# Editing a nanobody against a STAS/SEC14 domain-containing protein

The target was a STAS/SEC14 domain-containing protein from Nostocales.

Target sequence: MYKVEAQVDTKQLLQAVEQMPQPDFETFVIQVLKLRAQRQVQSLSLSESELILKIKQSIPDDIQQQFNELIEKQRSMALTDAEHARLIQLTDQIEDLDAKRIEYLAQLAQLKQKSLVEVMQDLSIHPPACV

Starting nanobody, numbered sequentially along the chain: QVQLVETGGGLVQAGGSLRLSCAASGSTFTLMSMGWFRQAPGKEREFVATIRWRSGYTYYADSVKGRFTISRDNGKNMVYLQMHSLKPEDTAIYYCAAALRPAWTGDDEYDYWGQGTQVTVSS

Predicted complex (target, then binder):
Amino acid sequence: MYKVEAQVDTKQLLQAVEQMPQPDFETFVIQVLKLRAQRQVQSLSLSESELILKIKQSIPDDIQQQFNELIEKQRSMALTDAEHARLIQLTDQIEDLDAKRIEYLAQLAQLKQKSLVEVMQDLSIHPPACV
Amino acid sequence: QVQLVETGGGLVQAGGSLRLSCAASGSTFTLMSMGWFRQAPGKEREFVATIRWRSGYTYYADSVKGRFTISRDNGKNMVYLQMHSLKPEDTAIYYCAAALRPAWTGDDEYDYWGQGTQVTVSS
Repeated sequence: MYKVEAQVDTKQLLQAVEQMPQPDFETFVIQVLKLRAQRQVQSLSLSESELILKIKQSIPDDIQQQFNELIEKQRSMALTDAEHARLIQLTDQIEDLDAKRIEYLAQLAQLKQKSLVEVMQDLSIHPPACV
Repeated sequence: QVQLVETGGGLVQAGGSLRLSCAASGSTFTLMSMGWFRQAPGKEREFVATIRWRSGYTYYADSVKGRFTISRDNGKNMVYLQMHSLKPEDTAIYYCAAALRPAWTGDDEYDYWGQGTQVTVSS
């Protein structure tokens, strides 16, 4: 008995599955449903406490400091080309962290069956109000 | 340095529609949030809407949700406020604002401000 490792695309798999005798097909469907259930358990979103922790995390201090330094320099003088490129990179990093925070807020809202605004109020995460 | 210029204000009858535009110029590549605020005579300036520049995520004050839509055109450095079902209570000077941070409703979070455009809604 030879065992061969092969790369198979989805179309090839579906063609093979279509030719299965009905009992084998039903068994295969059950196995796929079990795999999906296992993946859903493994891909479950973060727990409420983990989501809250991630939502409350700040931008790393070194990123924030480098960004602030370049912004302050730009207000008083021209940036070099290298500094300009670095500022763009820092901006992208800050925006990526913010997008993840919004994604975590959306996951928490779904978990609690609330709107995003309700979740932000519950966590005392206001947009800073004018004091 | 960023400059913001609002356009599109005017007089409109209640129930009408209006579209405000905000053009950003200067060193705009680090802007992360743009927003609209408004100030009626004798009242404090209040938040209207904000949009994240890169992600496009939007947030609205409860008083305008469902009636106003904020949008942006990154290629033109433009932000818009589409206003529908206007009420006399919407009468105010509308200010465009921009932030170098992920900002929400606090006006102290916004670093640059336009001069404002008047919106007047007649009964």

Every structure and binding outcome below was predicted by computation rather than measured.

## Round 1: M32T

Met32, in the binder's CDR1, lay against target Phe67, Thr91, Ile94 and Glu95. Following M32T, predicted binding was reduced, and the starting design remained the incumbent, the best design so far. The variant could not be placed reliably. Threonine, shorter and more polar, probably covered this largely nonpolar patch less well.

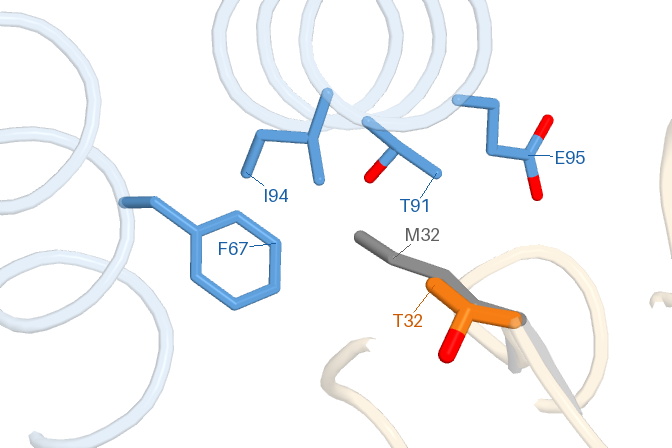
M32T is shown on the earlier pose, with the old side chain gray, the new one orange, and target Phe67, Thr91, Ile94 and Glu95 blue. In every panel, a dashed line is a polar contact in that particular model; the discussion ignores those that don't recur across predictions.

## Round 2: Y57K and D111N

Tyr57 in CDR2 rested on target Ile102 and Leu116, while Asp111 in CDR3 had no consistent partner. The Y57K, D111N variant showed a loss in predicted binding relative to the incumbent. Its position was uncertain. Lysine may have been a poor substitute for a ring on hydrophobic residues, although the edits were not separated.

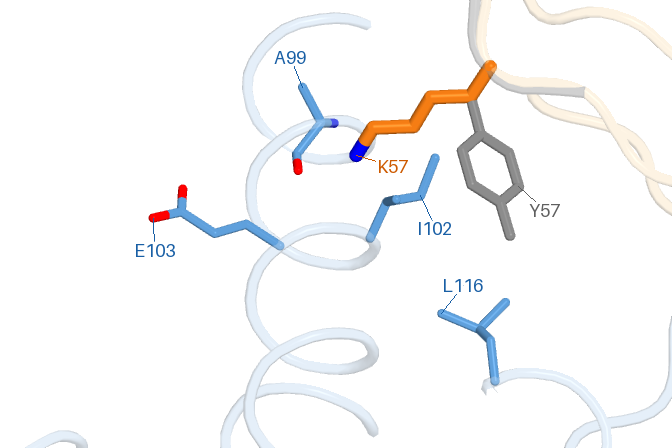
Y57K is shown on the earlier pose with target Ala99, Ile102, Glu103 and Leu116.

## Round 3: M32F and D111W

Aromatic residues replaced Met32, on the patch around target Ile94, and the unengaged Asp111. Swapping in M32F and D111W left a weaker predicted binder, with no dependable binding geometry. A rigid ring might not fit where flexible methionine had, but the tryptophan could also have been responsible.

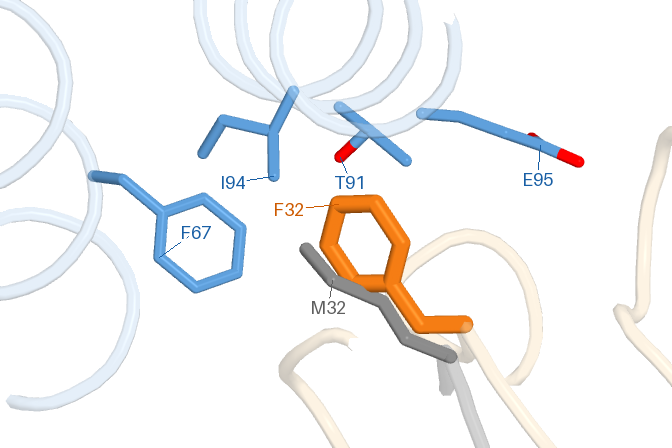
M32F is shown with target Phe67, Thr91, Ile94 and Glu95.

## Round 4: P102N and G106Q

In CDR3, Pro102 sat against target Ile94 and Asp98, and Gly106 grazed target Pro128 and Ala129. Following P102N and G106Q, predicted binding was reduced, and the complex was poorly defined. Proline restricts a backbone and glycine permits unusual turns, so either edit could have reshaped the loop.

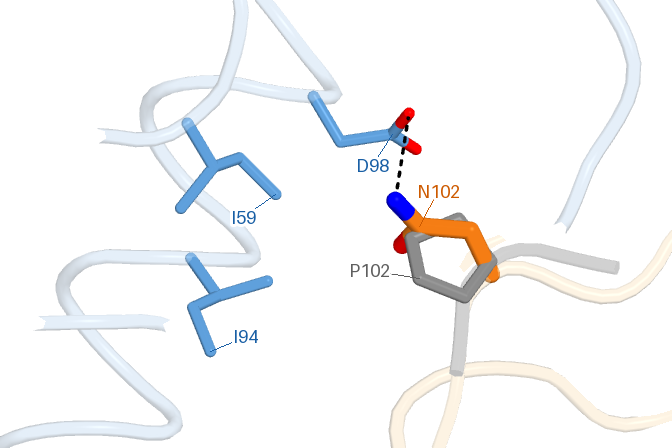
P102N is shown with target Ile59, Ile94 and Asp98.

## Round 5: Y59N and Y112D

Tyr59 in CDR2 contacted target Val117, and Tyr112 in CDR3 brushed target Arg75. For the Y59N, Y112D variant, the prediction was a loss relative to the incumbent. No trustworthy arrangement emerged. Removing two rings may have cost nonpolar contact or support for the binder's loops.

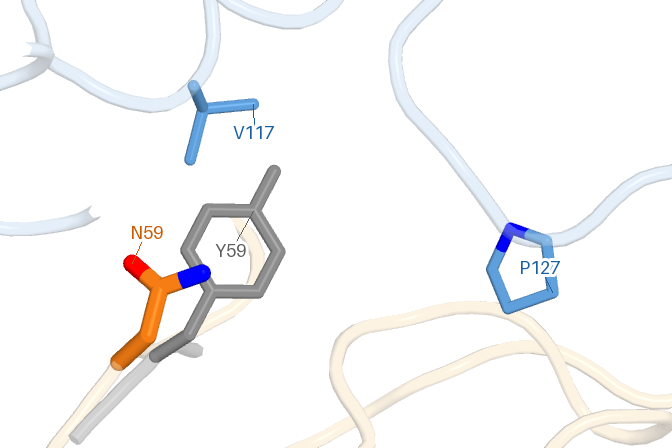
Y59N is shown with target Val117 and Pro127.

## Round 6: R54N and P102L

Arg54 in CDR2 formed salt bridges with target Asp92, Glu95 and Asp96, and hydrogen-bonded to the Asp92 backbone. Binder Pro102 adjoined target Ile94 and Asp98. Introducing R54N and P102L weakened predicted binding and left the docking unresolved. Neutral asparagine could not balance the acidic cluster, a plausible cost, though one confounded by the loss of proline.

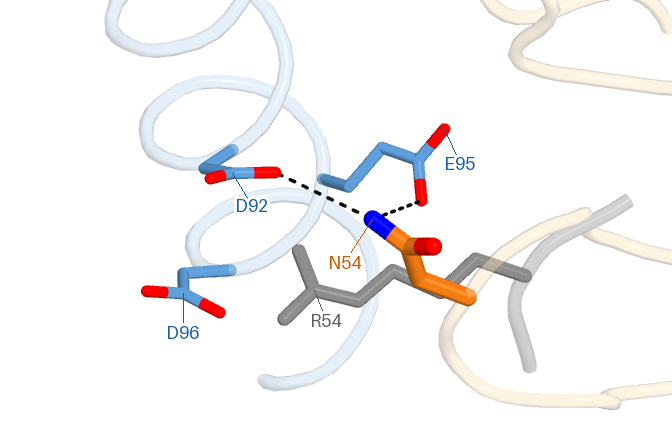
R54N is shown with target Asp92, Glu95 and Asp96.

## Round 7: M32I and R54K

These edits changed binder Met32, on the patch around target Ile94, and binder Arg54, at the acidic cluster. Following M32I and R54K, predicted binding was enhanced, and the variant became the incumbent.

Ile32 lay against target Ile94 and Glu95. Lys54 kept the salt bridge to Asp92 and contact with Glu95, while binder Glu109 reached target Pro127. Both edits preserved the chemical character of their positions, but the edited residues had fewer partners, so the contacts did not explain the gain. Neither edit could be credited alone.

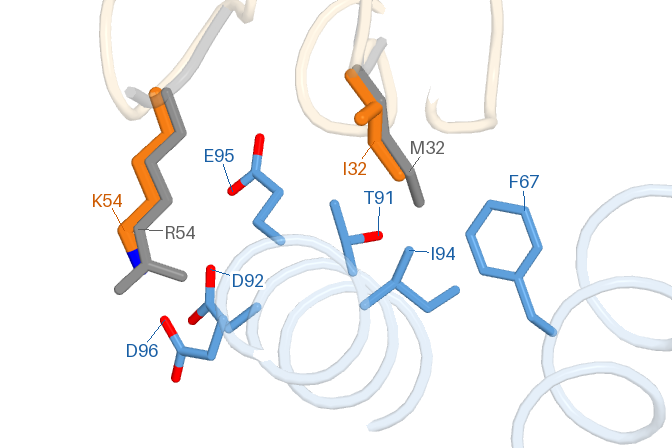
M32I and R54K are shown with target Phe67, Thr91, Asp92, Ile94, Glu95 and Asp96.

## Round 8: P102M

Binder Pro102 now nestled against target Ile59, Ile94 and Asp98. The P102M variant showed a large predicted loss relative to the incumbent and could not be positioned with confidence. This edit isolated the proline. Since methionine is also nonpolar, the ring's compact shape or backbone restraint probably mattered, consistent with the asparagine and leucine variants.

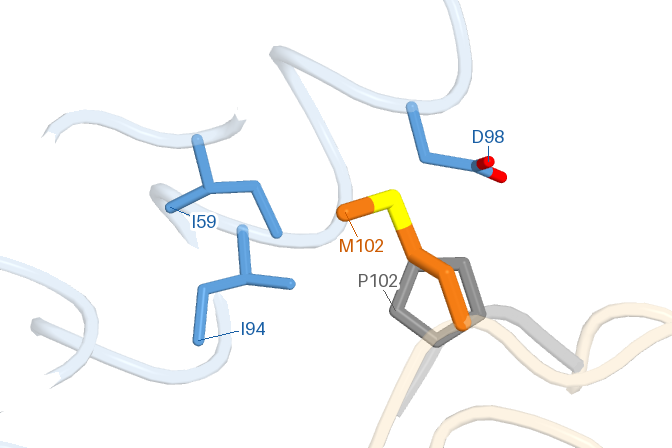
P102M is shown on the earlier pose with target Ile59, Ile94 and Asp98.

## Round 9: I32V and L100Q

Binder Ile32 touched target Ile94 and Glu95, and Leu100 in CDR3 touched target Phe67 and Ile71. Swapping in I32V and L100Q left a weaker predicted binder. Val32 retained only Glu95. Gln100 kept Ile71 and hydrogen-bonded to target Arg75, but lost Phe67. The new bond apparently did not repay the hydrophobic contact lost at the two positions.

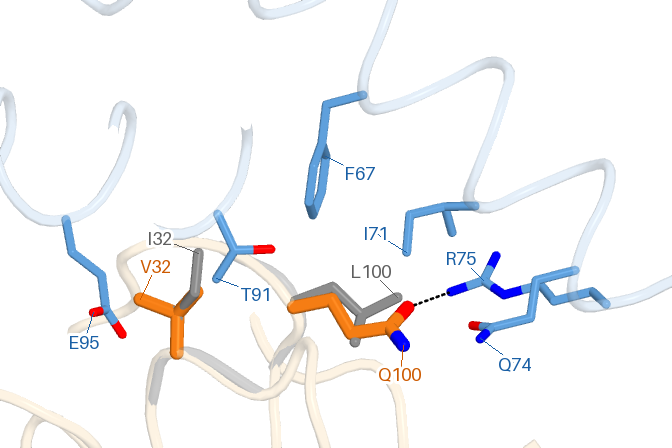
L100Q and I32V are shown on the new pose with target Phe67, Ile71, Gln74, Arg75, Thr91 and Glu95.

## Round 10: T105G

Thr105 in CDR3 had no persistent target contact in the incumbent. Following T105G, predicted binding was enhanced, and the edit was carried forward. Gly105 only skimmed target His126 and Ala129, while binder Glu109 moved from target Pro127 to His126. Such light contacts explained little, but glycine may have let the loop settle more comfortably.

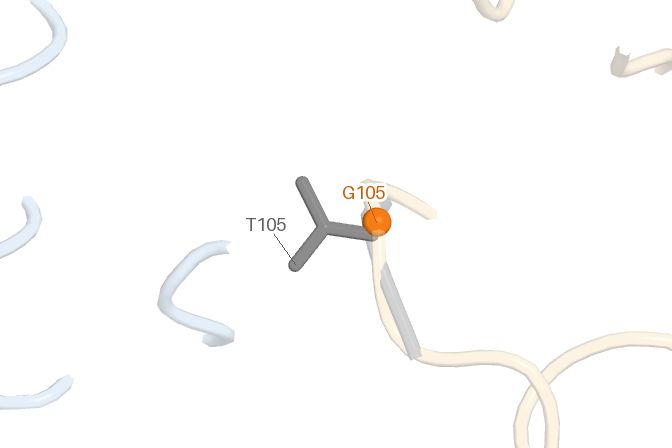
T105G is shown on the new pose, with no target residue near enough to draw.

## Round 11: K54E and P102L

Binder Lys54 paired with target Asp92 and lay along Glu95, while binder Pro102 met target Ile94 and Asp98. For the K54E, P102L variant, the result was a large predicted loss relative to the incumbent. No reliable complex was obtained. The acidic cluster would be expected to repel glutamate, although replacing the proline might alone have accounted for the loss.

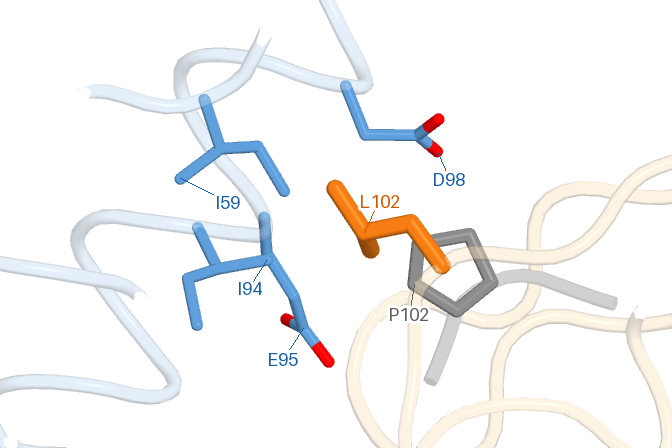
P102L is shown with target Ile59, Ile94, Glu95 and Asp98.

## Round 12: S27Y and Y59F

Ser27 in CDR1 made glancing contact with target Gln74, and binder Tyr59 lay on target Val117 and Pro128. Swapping in S27Y and Y59F produced a much stronger predicted binder, which became the incumbent.

Tyr27 spread across target Gln74, His84 and Leu87 and hydrogen-bonded to His84. Phe59 lay on target Ile102 and Leu116. Binder Tyr57 gained target Ala99, while binder Phe29 gave up Leu87. Tyrosine probably covered surface that serine could not reach, and phenylalanine, lacking a hydroxyl, may have suited its hydrophobic neighbors. The share due to each edit was unknown.

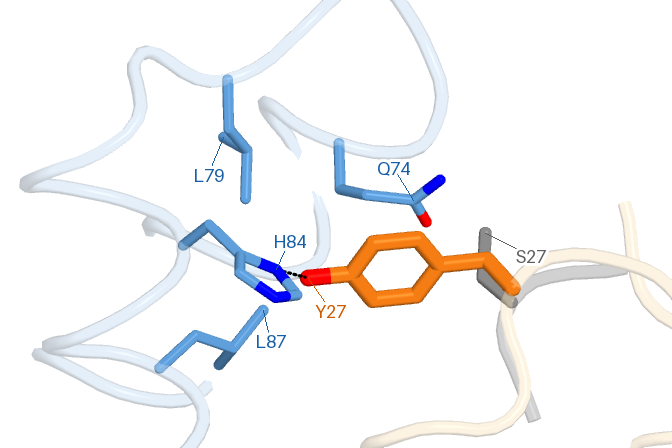
S27Y is shown with target Gln74, Leu79, His84 and Leu87.

## Round 13: L100V

Binder Leu100 rested on target Phe67 and Ile71. Following L100V, predicted binding was essentially unaltered, and the incumbent was retained. Val100 kept both partners, suggesting that a smaller hydrophobic residue sufficed. Other contacts shifted without net benefit: binder Asp111, for example, gained a salt bridge to target Arg75, and binder Thr30 lost target Phe67.

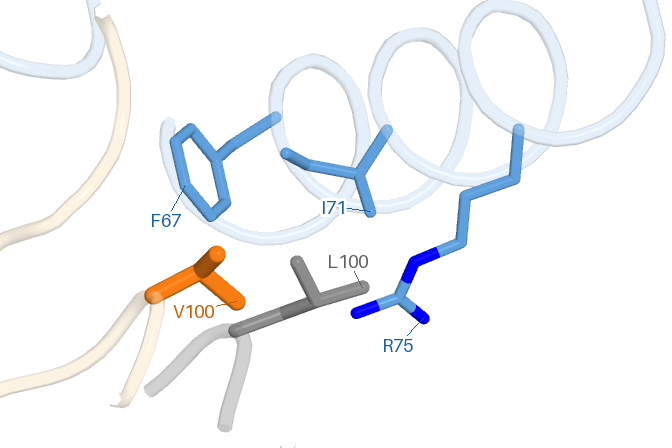
L100V is shown with target Phe67, Ile71 and Arg75.

## Round 14: G106A

Binder Gly106 had no lasting contact with the target. The G106A variant showed approximate parity with the incumbent in predicted binding and was not adopted. Alanine likewise found no regular partner, and binder Trp104 lost target His126. The loop evidently tolerated a methyl group here without profiting from it.

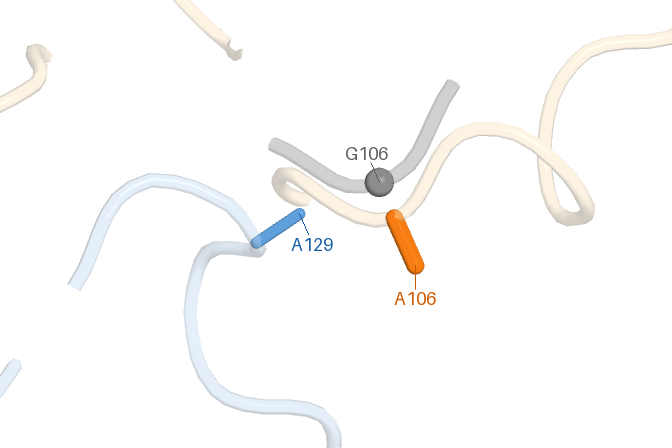
G106A is shown with target Ala129.

## Round 15: R52W

Arg52 in CDR2 lay against target Asp98 and formed a salt bridge with it. Swapping in R52W left a far weaker predicted binder, whose placement was uncertain. Tryptophan removed the complementary charge and added rigid bulk, and either could have disrupted the site.

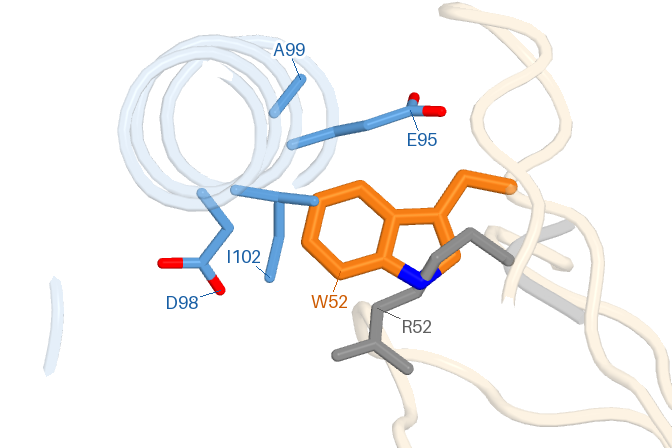
R52W is shown with target Glu95, Asp98, Ala99 and Ile102.

## Round 16: I32G

In the incumbent, binder Ile32 contacted target Thr91, Ile94 and Glu95. Following I32G, predicted binding was greatly reduced, and the edit was discarded. Gly32 made only a backbone hydrogen bond to Glu95, and the binder shifted. Its Leu31 reached target Thr91, but its Tyr27 lost Gln74 and Leu87, and its Phe29 lost His84. The side chain at position 32 therefore seemed to help seat all of CDR1.

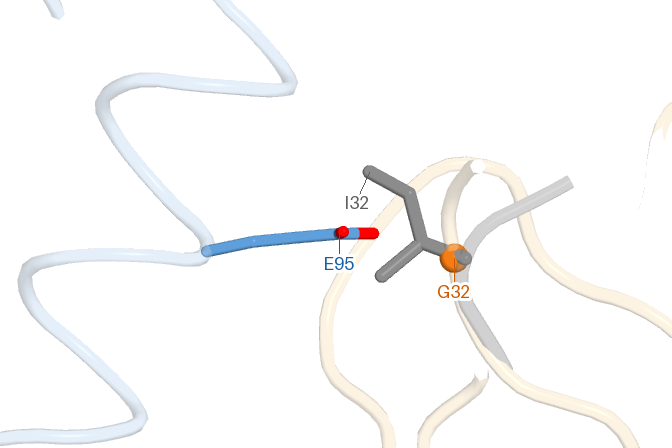
I32G is shown on the new pose with target Glu95.

## The final design

The best design came from round 12 and carried S27Y, M32I, R54K, Y59F and T105G. Its predicted binding was far better than that of the starting nanobody, and its interface was modelled with confidence.

Final sequence: QVQLVETGGGLVQAGGSLRLSCAASGYTFTLISMGWFRQAPGKEREFVATIRWKSGYTFYADSVKGRFTISRDNGKNMVYLQMHSLKPEDTAIYYCAAALRPAWGGDDEYDYWGQGTQVTVSS

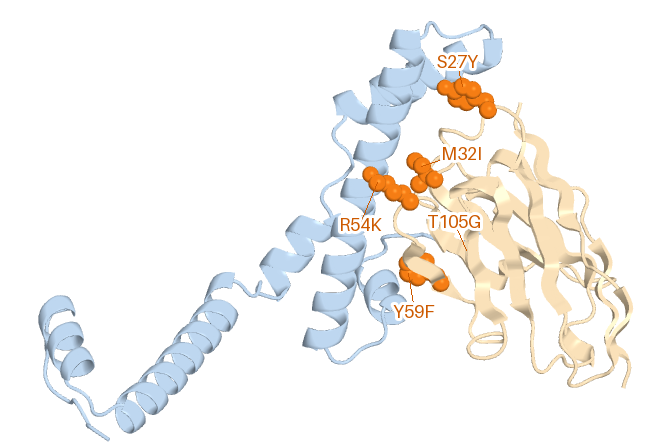
The final complex is shown with the target pale blue, the binder pale orange, and side chains differing from the start as orange spheres.

## What the predictions favored

The predictions favored hydrophobic contact on the target's helices, together with positive charge facing its acidic residues. In CDR1, Tyr27 and Phe29 covered the area around target His84, and Thr30 met Phe67, Ile71 and Leu87. Position 32 suited a medium-sized nonpolar side chain against target Thr91, Ile94 and Glu95. Threonine and glycine fared worse there, as did valine and phenylalanine in paired edits.

In CDR2, the favored residues were Arg52 opposite target Asp98 and a cation at position 54 opposite Asp92, Glu95 and Asp96. Aromatic rings at binder positions 57 and 59 covered the surface around target Ile102.

In CDR3, leucine or valine at position 100 served target Phe67 and Ile71, and Pro102 fitted against target Ile94 and Asp98. Trp104, never varied, lay on target Ile102, Leu116, Met120 and His126. Glycine was preferred to threonine at binder position 105, while 106 accepted glycine or alanine.

The clearest edits to avoid were replacing the binder's Pro102, exchanging its Arg52 for tryptophan, and removing the side chain at 32. Paired edits also argued, less directly, against losing the positive charge at 54 or placing polar residues at 57, 59 and 100.